A binder for this site has to cover a mixed surface: leucine, alanine, methionine and tyrosine on exposed helices, bordered by lysines and acidic residues. It needs to bury the hydrophobic part without stranding the charges around it. The target is a PIN domain protein from Moorella. All structures and binding effects described here come from computation, not experiment.

Target sequence: MDAVVDASAILCAYFPDELSSKAKKLMLDYALGRTNLFGPRLLALELINACLVASRRRRINDEVFIKTAKEITALQIAWIDVEQEAERIFSLSRKYQISAYDTAYIAAAQIKGCELFTADQRLHNAVKKDLKFVRLLSEYP

Starting binder: DDEEDEIFDELIDILIQLKSRLKKYEKNNDNDSKKKAEKFIREIDVVLEGDDPGFLFIKLIRIIAKFRKNFKEKD

In silico complex, binder last:
Amino acid sequence: MDAVVDASAILCAYFPDELSSKAKKLMLDYALGRTNLFGPRLLALELINACLVASRRRRINDEVFIKTAKEITALQIAWIDVEQEAERIFSLSRKYQISAYDTAYIAAAQIKGCELFTADQRLHNAVKKDLKFVRLLSEYP
Amino acid sequence: DDEEDEIFDELIDILIQLKSRLKKYEKNNDNDSKKKAEKFIREIDVVLEGDDPGFLFIKLIRIIAKFRKNFKEKD
């Protein structure tokens, strides 16, 4: 299947989290070619930043988090170009009161015609009544 | 944790199967392909014999994905 993912969904696979089992299943399906991963280009930078933030919070050796960041950024995510979607991003951002960065993931999913999996409860709550293709990672089959 | 154990077991089984396929590939191909397969078998062995649980999942995902890029394109 095809899926758009945000940084929160991927990072649950590599850092201890209550959603760790679902995130690991997603990454297993990716490794086996059962699931193709998509995202806007900003995802790559968000993944690096999340590793940096995790390194600072845990006070663990930087070598550990640098290795994690290298492995995560080596994932073969297919990039969806959302730069030309200004009107869509503006409209959705205003309607749901979410950032343009959050909306970039929604726009990528609309363009690809697939679901968006997120571990971000605030994002899901903001759109779940209207945008059924935005799914919680806990709902990953 | 039972789901995580099942996922790890599946990944380990896949690596064992990939190693077996690489040994067959090694026997049936030229020297450059043989060297590529030997290097990858060693990478698999390092992961399977390692005892670093903090990085095991990341290494399993990366090596399986690397195999698909380097070998599955011909299948």

The binder initially docks through helices 1 and 3. Its I7, L11 and I14 lie along target K24, K25, L28 and L32, while its F57 sits among target A13, Y14, K24 and M27, and its I61 meets target M27, Y30 and A31. This design is the first running best.

Round 1 mutates E to D at position 4, I to E at 58, R to N at 62 and R to N at 68, and the set is predicted to be tolerated, leaving the running best unchanged. Binder D4 keeps target K24 but loses S21, and binder E58 still rests on target Y14 and E71. Binder N62 trades a salt bridge with target E71 for hydrogen bonds, while binder N68 bonds to the backbone of target A31 instead of L32. These substitute contacts may compensate for the lost ones.

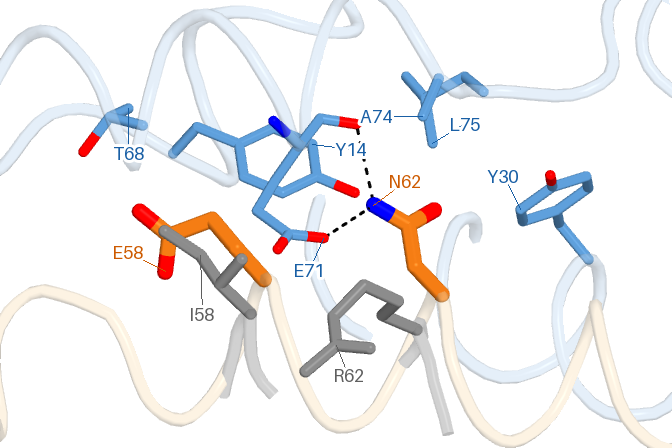
I to E at position 58 and R to N at 62 near target Y14 and E71, with old side chains gray, new ones orange and target residues blue. These views use one predicted model apiece and draw its polar contacts as dashes; the text goes by what most predictions agree on, which may be fewer bonds.

Round 2 changes E to L at position 4, L to N at 11, F to Y at 57 and A to L at 65, and comes out behind in the prediction. No reliable docking emerges. Binder L11 had covered target L28, so an amide there, or a hydroxyl on the ring at 57, may put polarity where it is costly to bury.

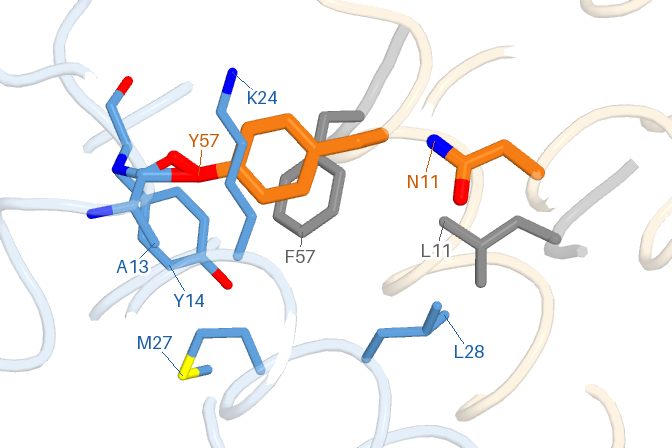
F to Y at position 57 and L to N at 11, with target A13, Y14, K24, M27 and L28.

Round 3 tries I to L at position 14, R to F at 62, R to K at 68 and K to P at 69, which together are predicted to weaken binding. The binder's placement is uncertain, so new contacts cannot be read. Proline lacks the backbone NH that a helix needs, and could disturb the stretch facing target L32 and G33.

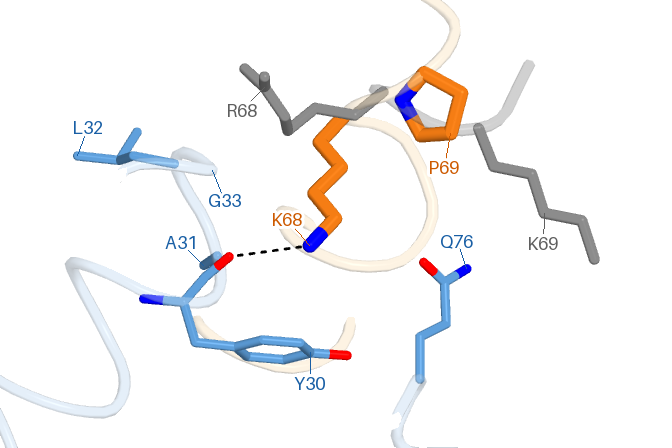
R to K at position 68 and K to P at 69, with target A31, L32, G33 and Q76.

Round 4 mutates E to Y at position 10, D to P at 51, G to Q at 54 and I to M at 61, and comes out ahead in the prediction. Binder Y10 stays against target L28 and replaces a salt bridge to target R34 with a hydrogen bond; a ring with a polar tip plausibly suits this border. Binder M61 retains target M27, Y30 and A31, while binder P51 and Q54 make no lasting contact. Helix 1 adjusts, bringing binder I14 onto target L28 and taking binder E4 off the target. All four mutations are carried forward.

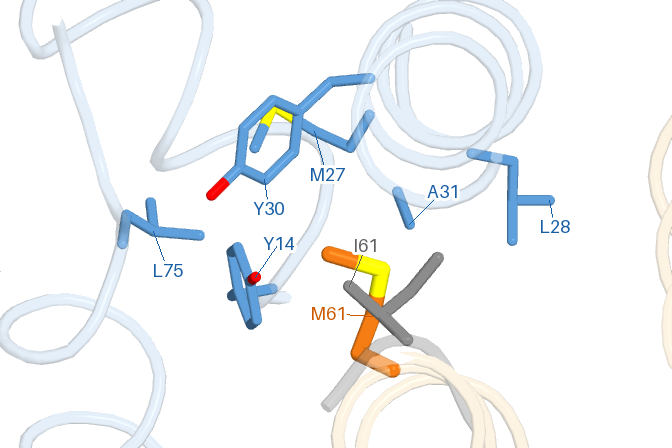
I to M at position 61, with target M27, Y30 and A31.

Round 5 changes I to V at position 58, K to N at 59 and I to L at 64, and this variant is predicted to bind more tightly. The smaller binder V58 meets target Y14 and K67, where isoleucine had met T68 and E71. Binder L64 keeps target A31 and L32, and binder N59 has no regular partner. Helix 3 may seat better, though no single mutation can be credited. This becomes the running best.

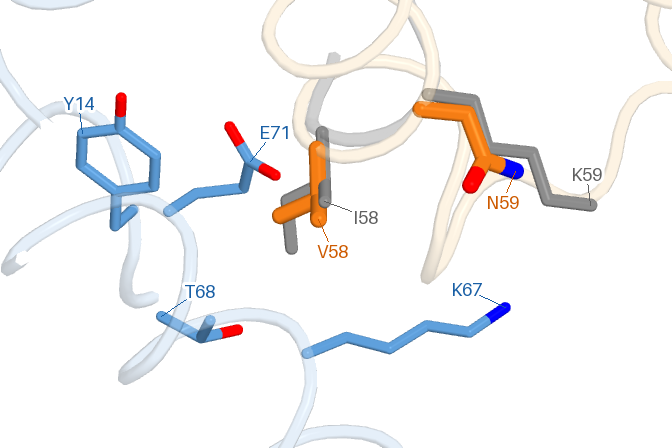
I to V at position 58 and K to N at 59, with target Y14, K67, T68 and E71.

Round 6 introduces L to I at position 11, F to H at 55, M to K at 61 and R to E at 62, a combination predicted to be severely damaging. The binder shifts on the target. Binder K61 hydrogen-bonds to the backbone of target Y30 but gives up methionine's packing on Y14 and M27. Binder H55 leaves target E63, V64 and K67 for E71, and binder I14 loses target L28 and L32. A charge in the hydrophobic center is a likely cause.

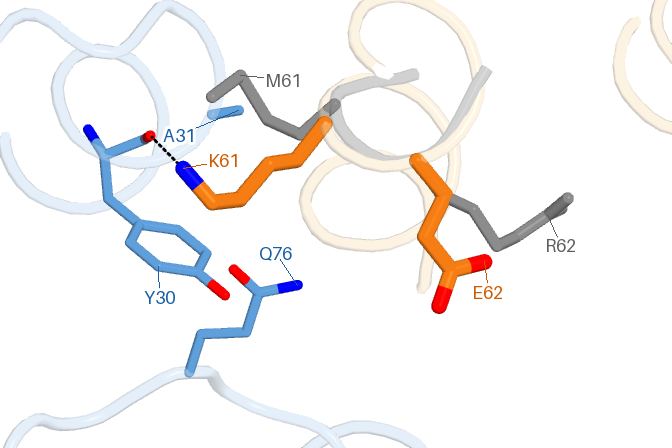
M to K at position 61 and R to E at 62 near target Y30, A31 and Q76, with the old binder laid onto the new pose.

Round 7 mutates F to W at position 57, L to A at 64 and R to S at 68, and is predicted to bind more weakly. Binder W57 adds packing on target M27 and a hydrogen bond to the A13 backbone, and binder S68 bonds to the backbone from target A31 to G33. However, binder L11 loses target L28 and binder I14 loses target L32. The bigger ring or the small alanine may unsettle helix 1.

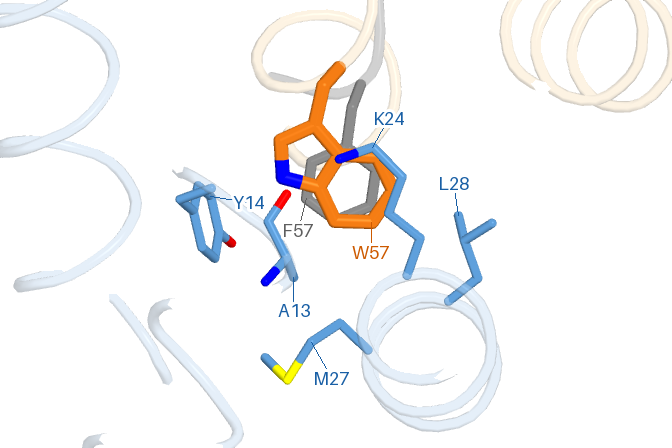
F to W at position 57, with target A13, Y14, K24, M27 and L28.

Round 8 tries I to V at position 14, Q to R at 54, F to Q at 57 and L to F at 64, and falls far behind in the prediction. The complex has no trustworthy arrangement. Glutamine probably cannot replace the ring that binder F57 had set among target A13, Y14, K24 and L28, although the other mutations may contribute.

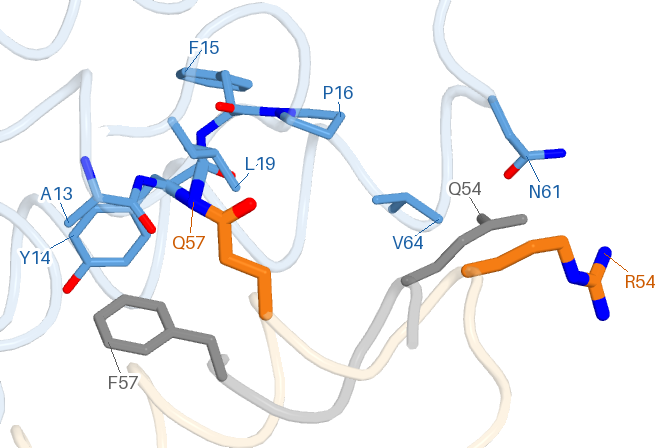
F to Q at position 57 and Q to R at 54, with target A13, Y14, P16 and V64.

Round 9 changes Q to S at position 54, F to L at 55 and F to P at 57, and is predicted to weaken binding sharply. Docking is again unresolved. Two target-facing rings disappear, including binder F55 from target E63, V64 and K67, and proline may also distort helix 3.

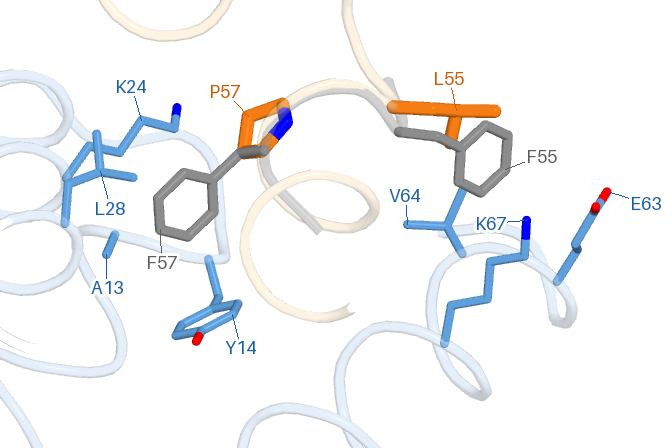
F to P at position 57 and F to L at 55 near target Y14, K24, V64 and K67, with the variant laid onto the earlier design's pose.

Round 10 pairs L to Q at position 18 with R to M at 68 and is predicted to be highly damaging. No dependable binding mode appears, which the old contacts do not explain: binder L18 had no persistent target partner, and binder R68 only grazed target Y30 and A31. The leucine may support the binder's own fold.

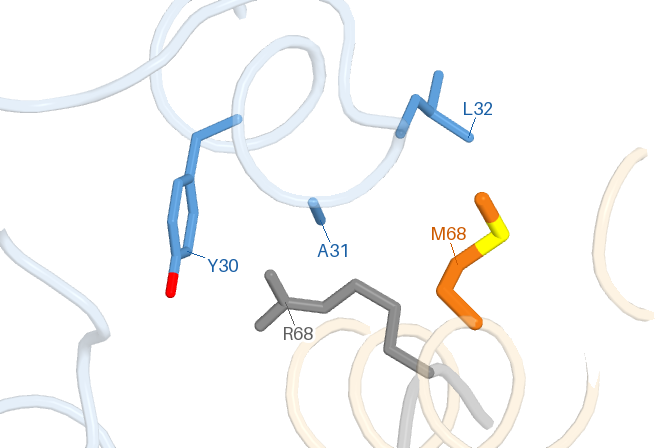
R to M at position 68, with target Y30, A31 and L32.

Round 11 mutates D to K at position 2, N to G at 29 and A to L at 65, and the set is predicted to be advantageous. Binder L65 reaches target Y30 and A31, which alanine was no longer touching, while binder K2 and G29 stay out of the interface. Extra hydrophobic cover is a plausible reason, although the same leucine could not rescue round 2. All three mutations join the running best.

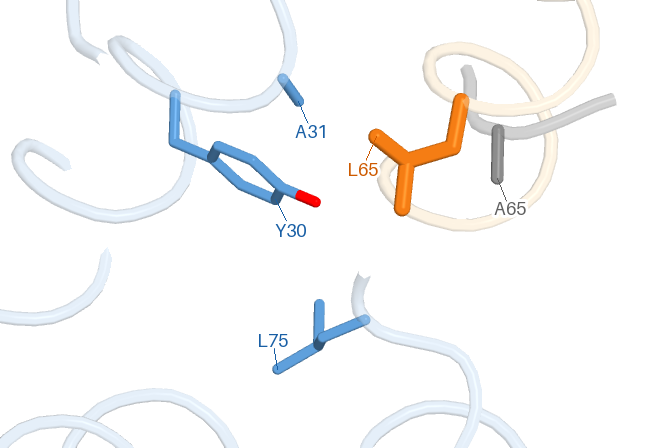
A to L at position 65, with target Y30, A31 and L75.

Round 12 changes R to K at position 21, L to M at 56, R to E at 62 and R to K at 68, and comes out about level in the prediction. Binder R62 had faced the like charge of target K67; E62 forms a salt bridge with it but now neighbors the like charge of target E71. Either sign thus seems a compromise. Binder K68 loses the hydrogen bond to the target Y30 backbone, and helix 1 gains packing as binder F55 lets go. The running best stands.

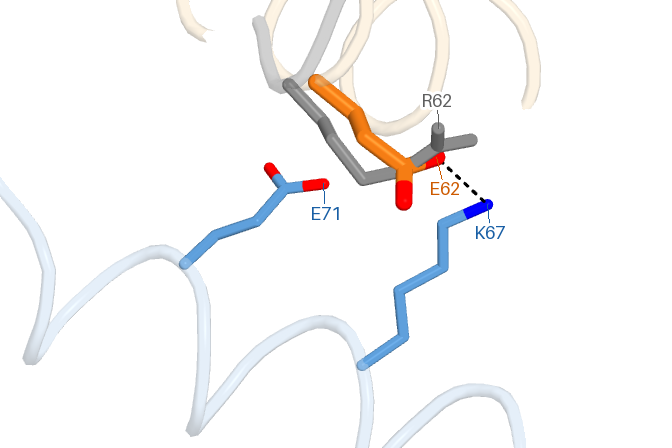
R to E at position 62, with target K67 and E71.

Round 13 introduces V to A at position 58, L to F at 64 and L to M at 65, and is predicted to bind much more weakly. Binder A58 abandons target Y14 and K67 and only brushes E71. Binder F64 and M65 keep their predecessors' partners, but binder I14 comes off target L28 and L32, perhaps crowded by the new ring.

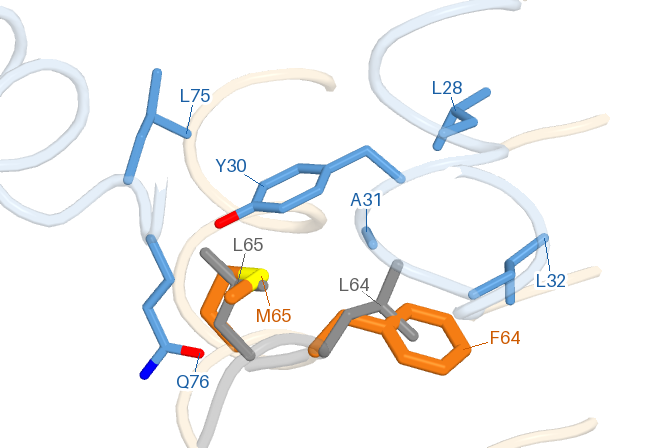
L to M at position 65 and L to F at 64, with target Y30, A31 and L32.

Round 14 tries L to I at position 11, Q to I at 54 and V to S at 58, and the result comes out behind in the prediction. Binder I11 still covers target L28, and binder I54 finds no stable partner. Binder S58, like alanine, loses target Y14 and K67, suggesting that it is too small to reach them.

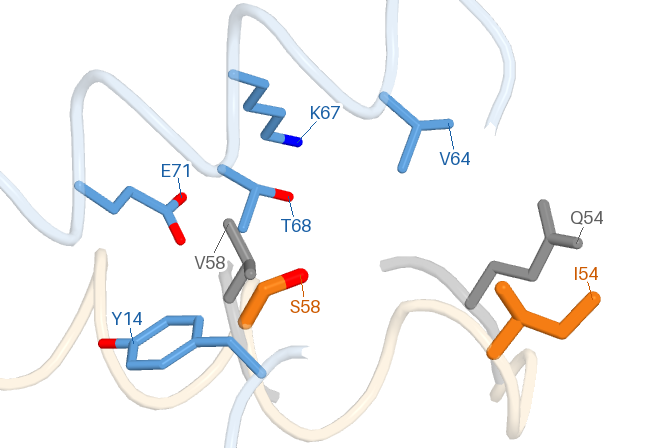
V to S at position 58 and Q to I at 54, with target Y14, K67 and E71.

Round 15 mutates Y to L at position 10, Q to M at 54 and L to M at 65, and these are predicted to weaken binding. Binder L10 only skims target K25 and L28, whereas tyrosine had rested against L28. Binder M54 makes no regular contact and binder M65 keeps target Y30 and A31, so the lost ring is the clearest suspect.

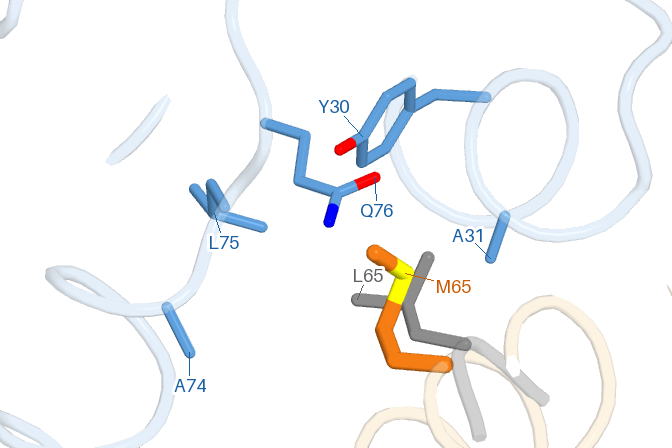
L to M at position 65, with target Y30, A31 and L75.

Round 16 pairs L to M at position 11 with G to I at 50 and is predicted to strengthen binding. Binder M11 stays on target L28, and binder I50 remains outside the interface. Binder I7 gains target S21 and K25 and binder Y10 gains K25, while binder F55 loses its contacts. Similar shifts brought no benefit in round 12, so they do not fully explain the result. Both mutations are kept.

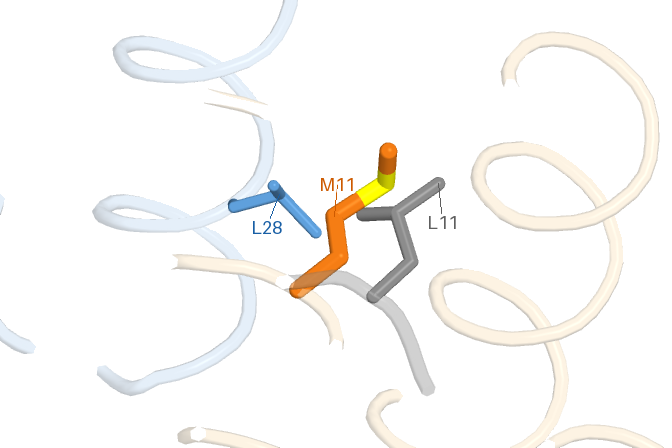
L to M at position 11, with target L28.

Round 17 changes V to Y at position 58, M to F at 61 and L to M at 64, and lands far behind in the prediction. Binder Y58 hydrogen-bonds to the backbone of target Y14, but binder Q54 loses its own bond there. Binder F61 gains target Y14, Y30 and L75 while leaving L28, which binder M64 picks up. Two added rings may overfill this face despite the wider contact.

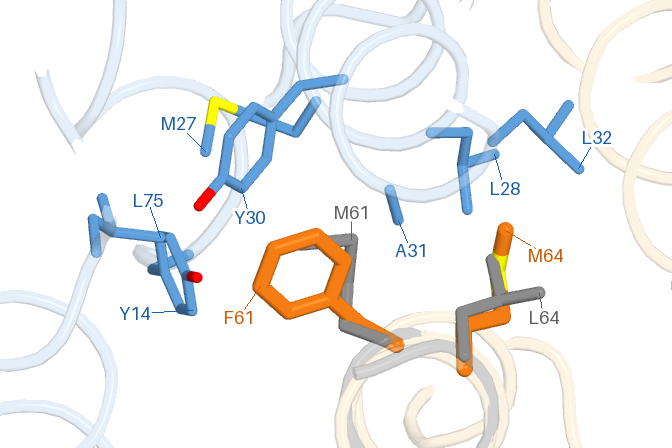
M to F at position 61 and L to M at 64, with target M27, L28, Y30, A31 and L32.

Round 18 mutates Q to D at position 54 and L to F at 65, and is predicted to be damaging. In the running best, binder Q54 now rests on target P16 and hydrogen-bonds to K24 and the backbone of A13 and Y14. Aspartate keeps none of this, probably because it is shorter and lacks an amide donor. Binder F65 adds target Y30 and L75, but binder R68 loses its bond to the Y30 backbone.

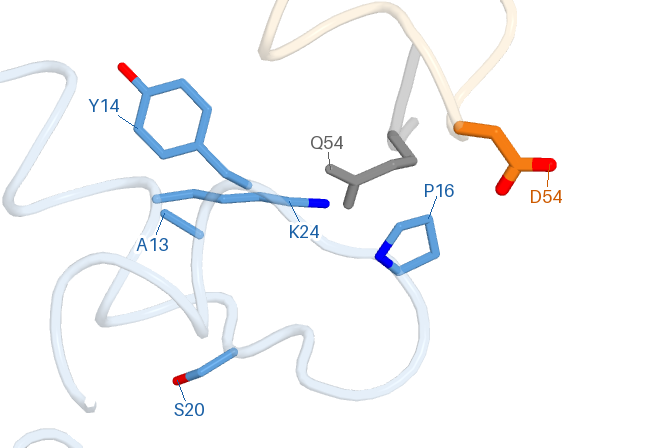
Q to D at position 54, with target A13, Y14, P16 and K24.

The best design overall is that of round 16, which includes the mutations from rounds 4, 5 and 11. It has a confidently modelled interface and comes out far ahead of the start in the prediction.

Final binder: DKEEDEIFDYMIDILIQLKSRLKKYEKNGDNDSKKKAEKFIREIDVVLEIPDPQFLFVNLMRILLKFRKNFKEKD

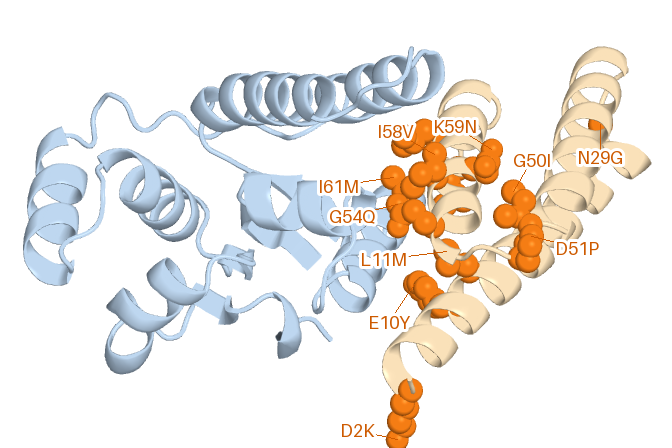
The whole final complex, with the target pale blue, the binder pale orange and side chains that differ from the start as orange spheres.

The predictions favor a closely fitted hydrophobic face over target M27, L28, A31 and L32, with the caveat that every round changes several residues. On binder helix 1, they favor I7 along target K24 and K25, methionine at 11 and isoleucine at 14 over the target leucines, and tyrosine at 10, which packs on target K25 and L28 and hydrogen-bonds to D29 and R34.

On helix 3, they favor phenylalanine at 57 against target A13, Y14, K24, M27 and L28; every variant replacing it falls behind. Around it, they prefer glutamine at 54 for hydrogen bonding, valine at 58, methionine at 61 and leucines at 60, 64 and 65. Binder positions 62 and 68 accept some other polar side chains. The predictions argue against charge at 61, added rings at 58, 61, 64 or 65, alanine or serine at 58, proline within helix 3, and a polar replacement for L18, even though it has no steady contact with the target.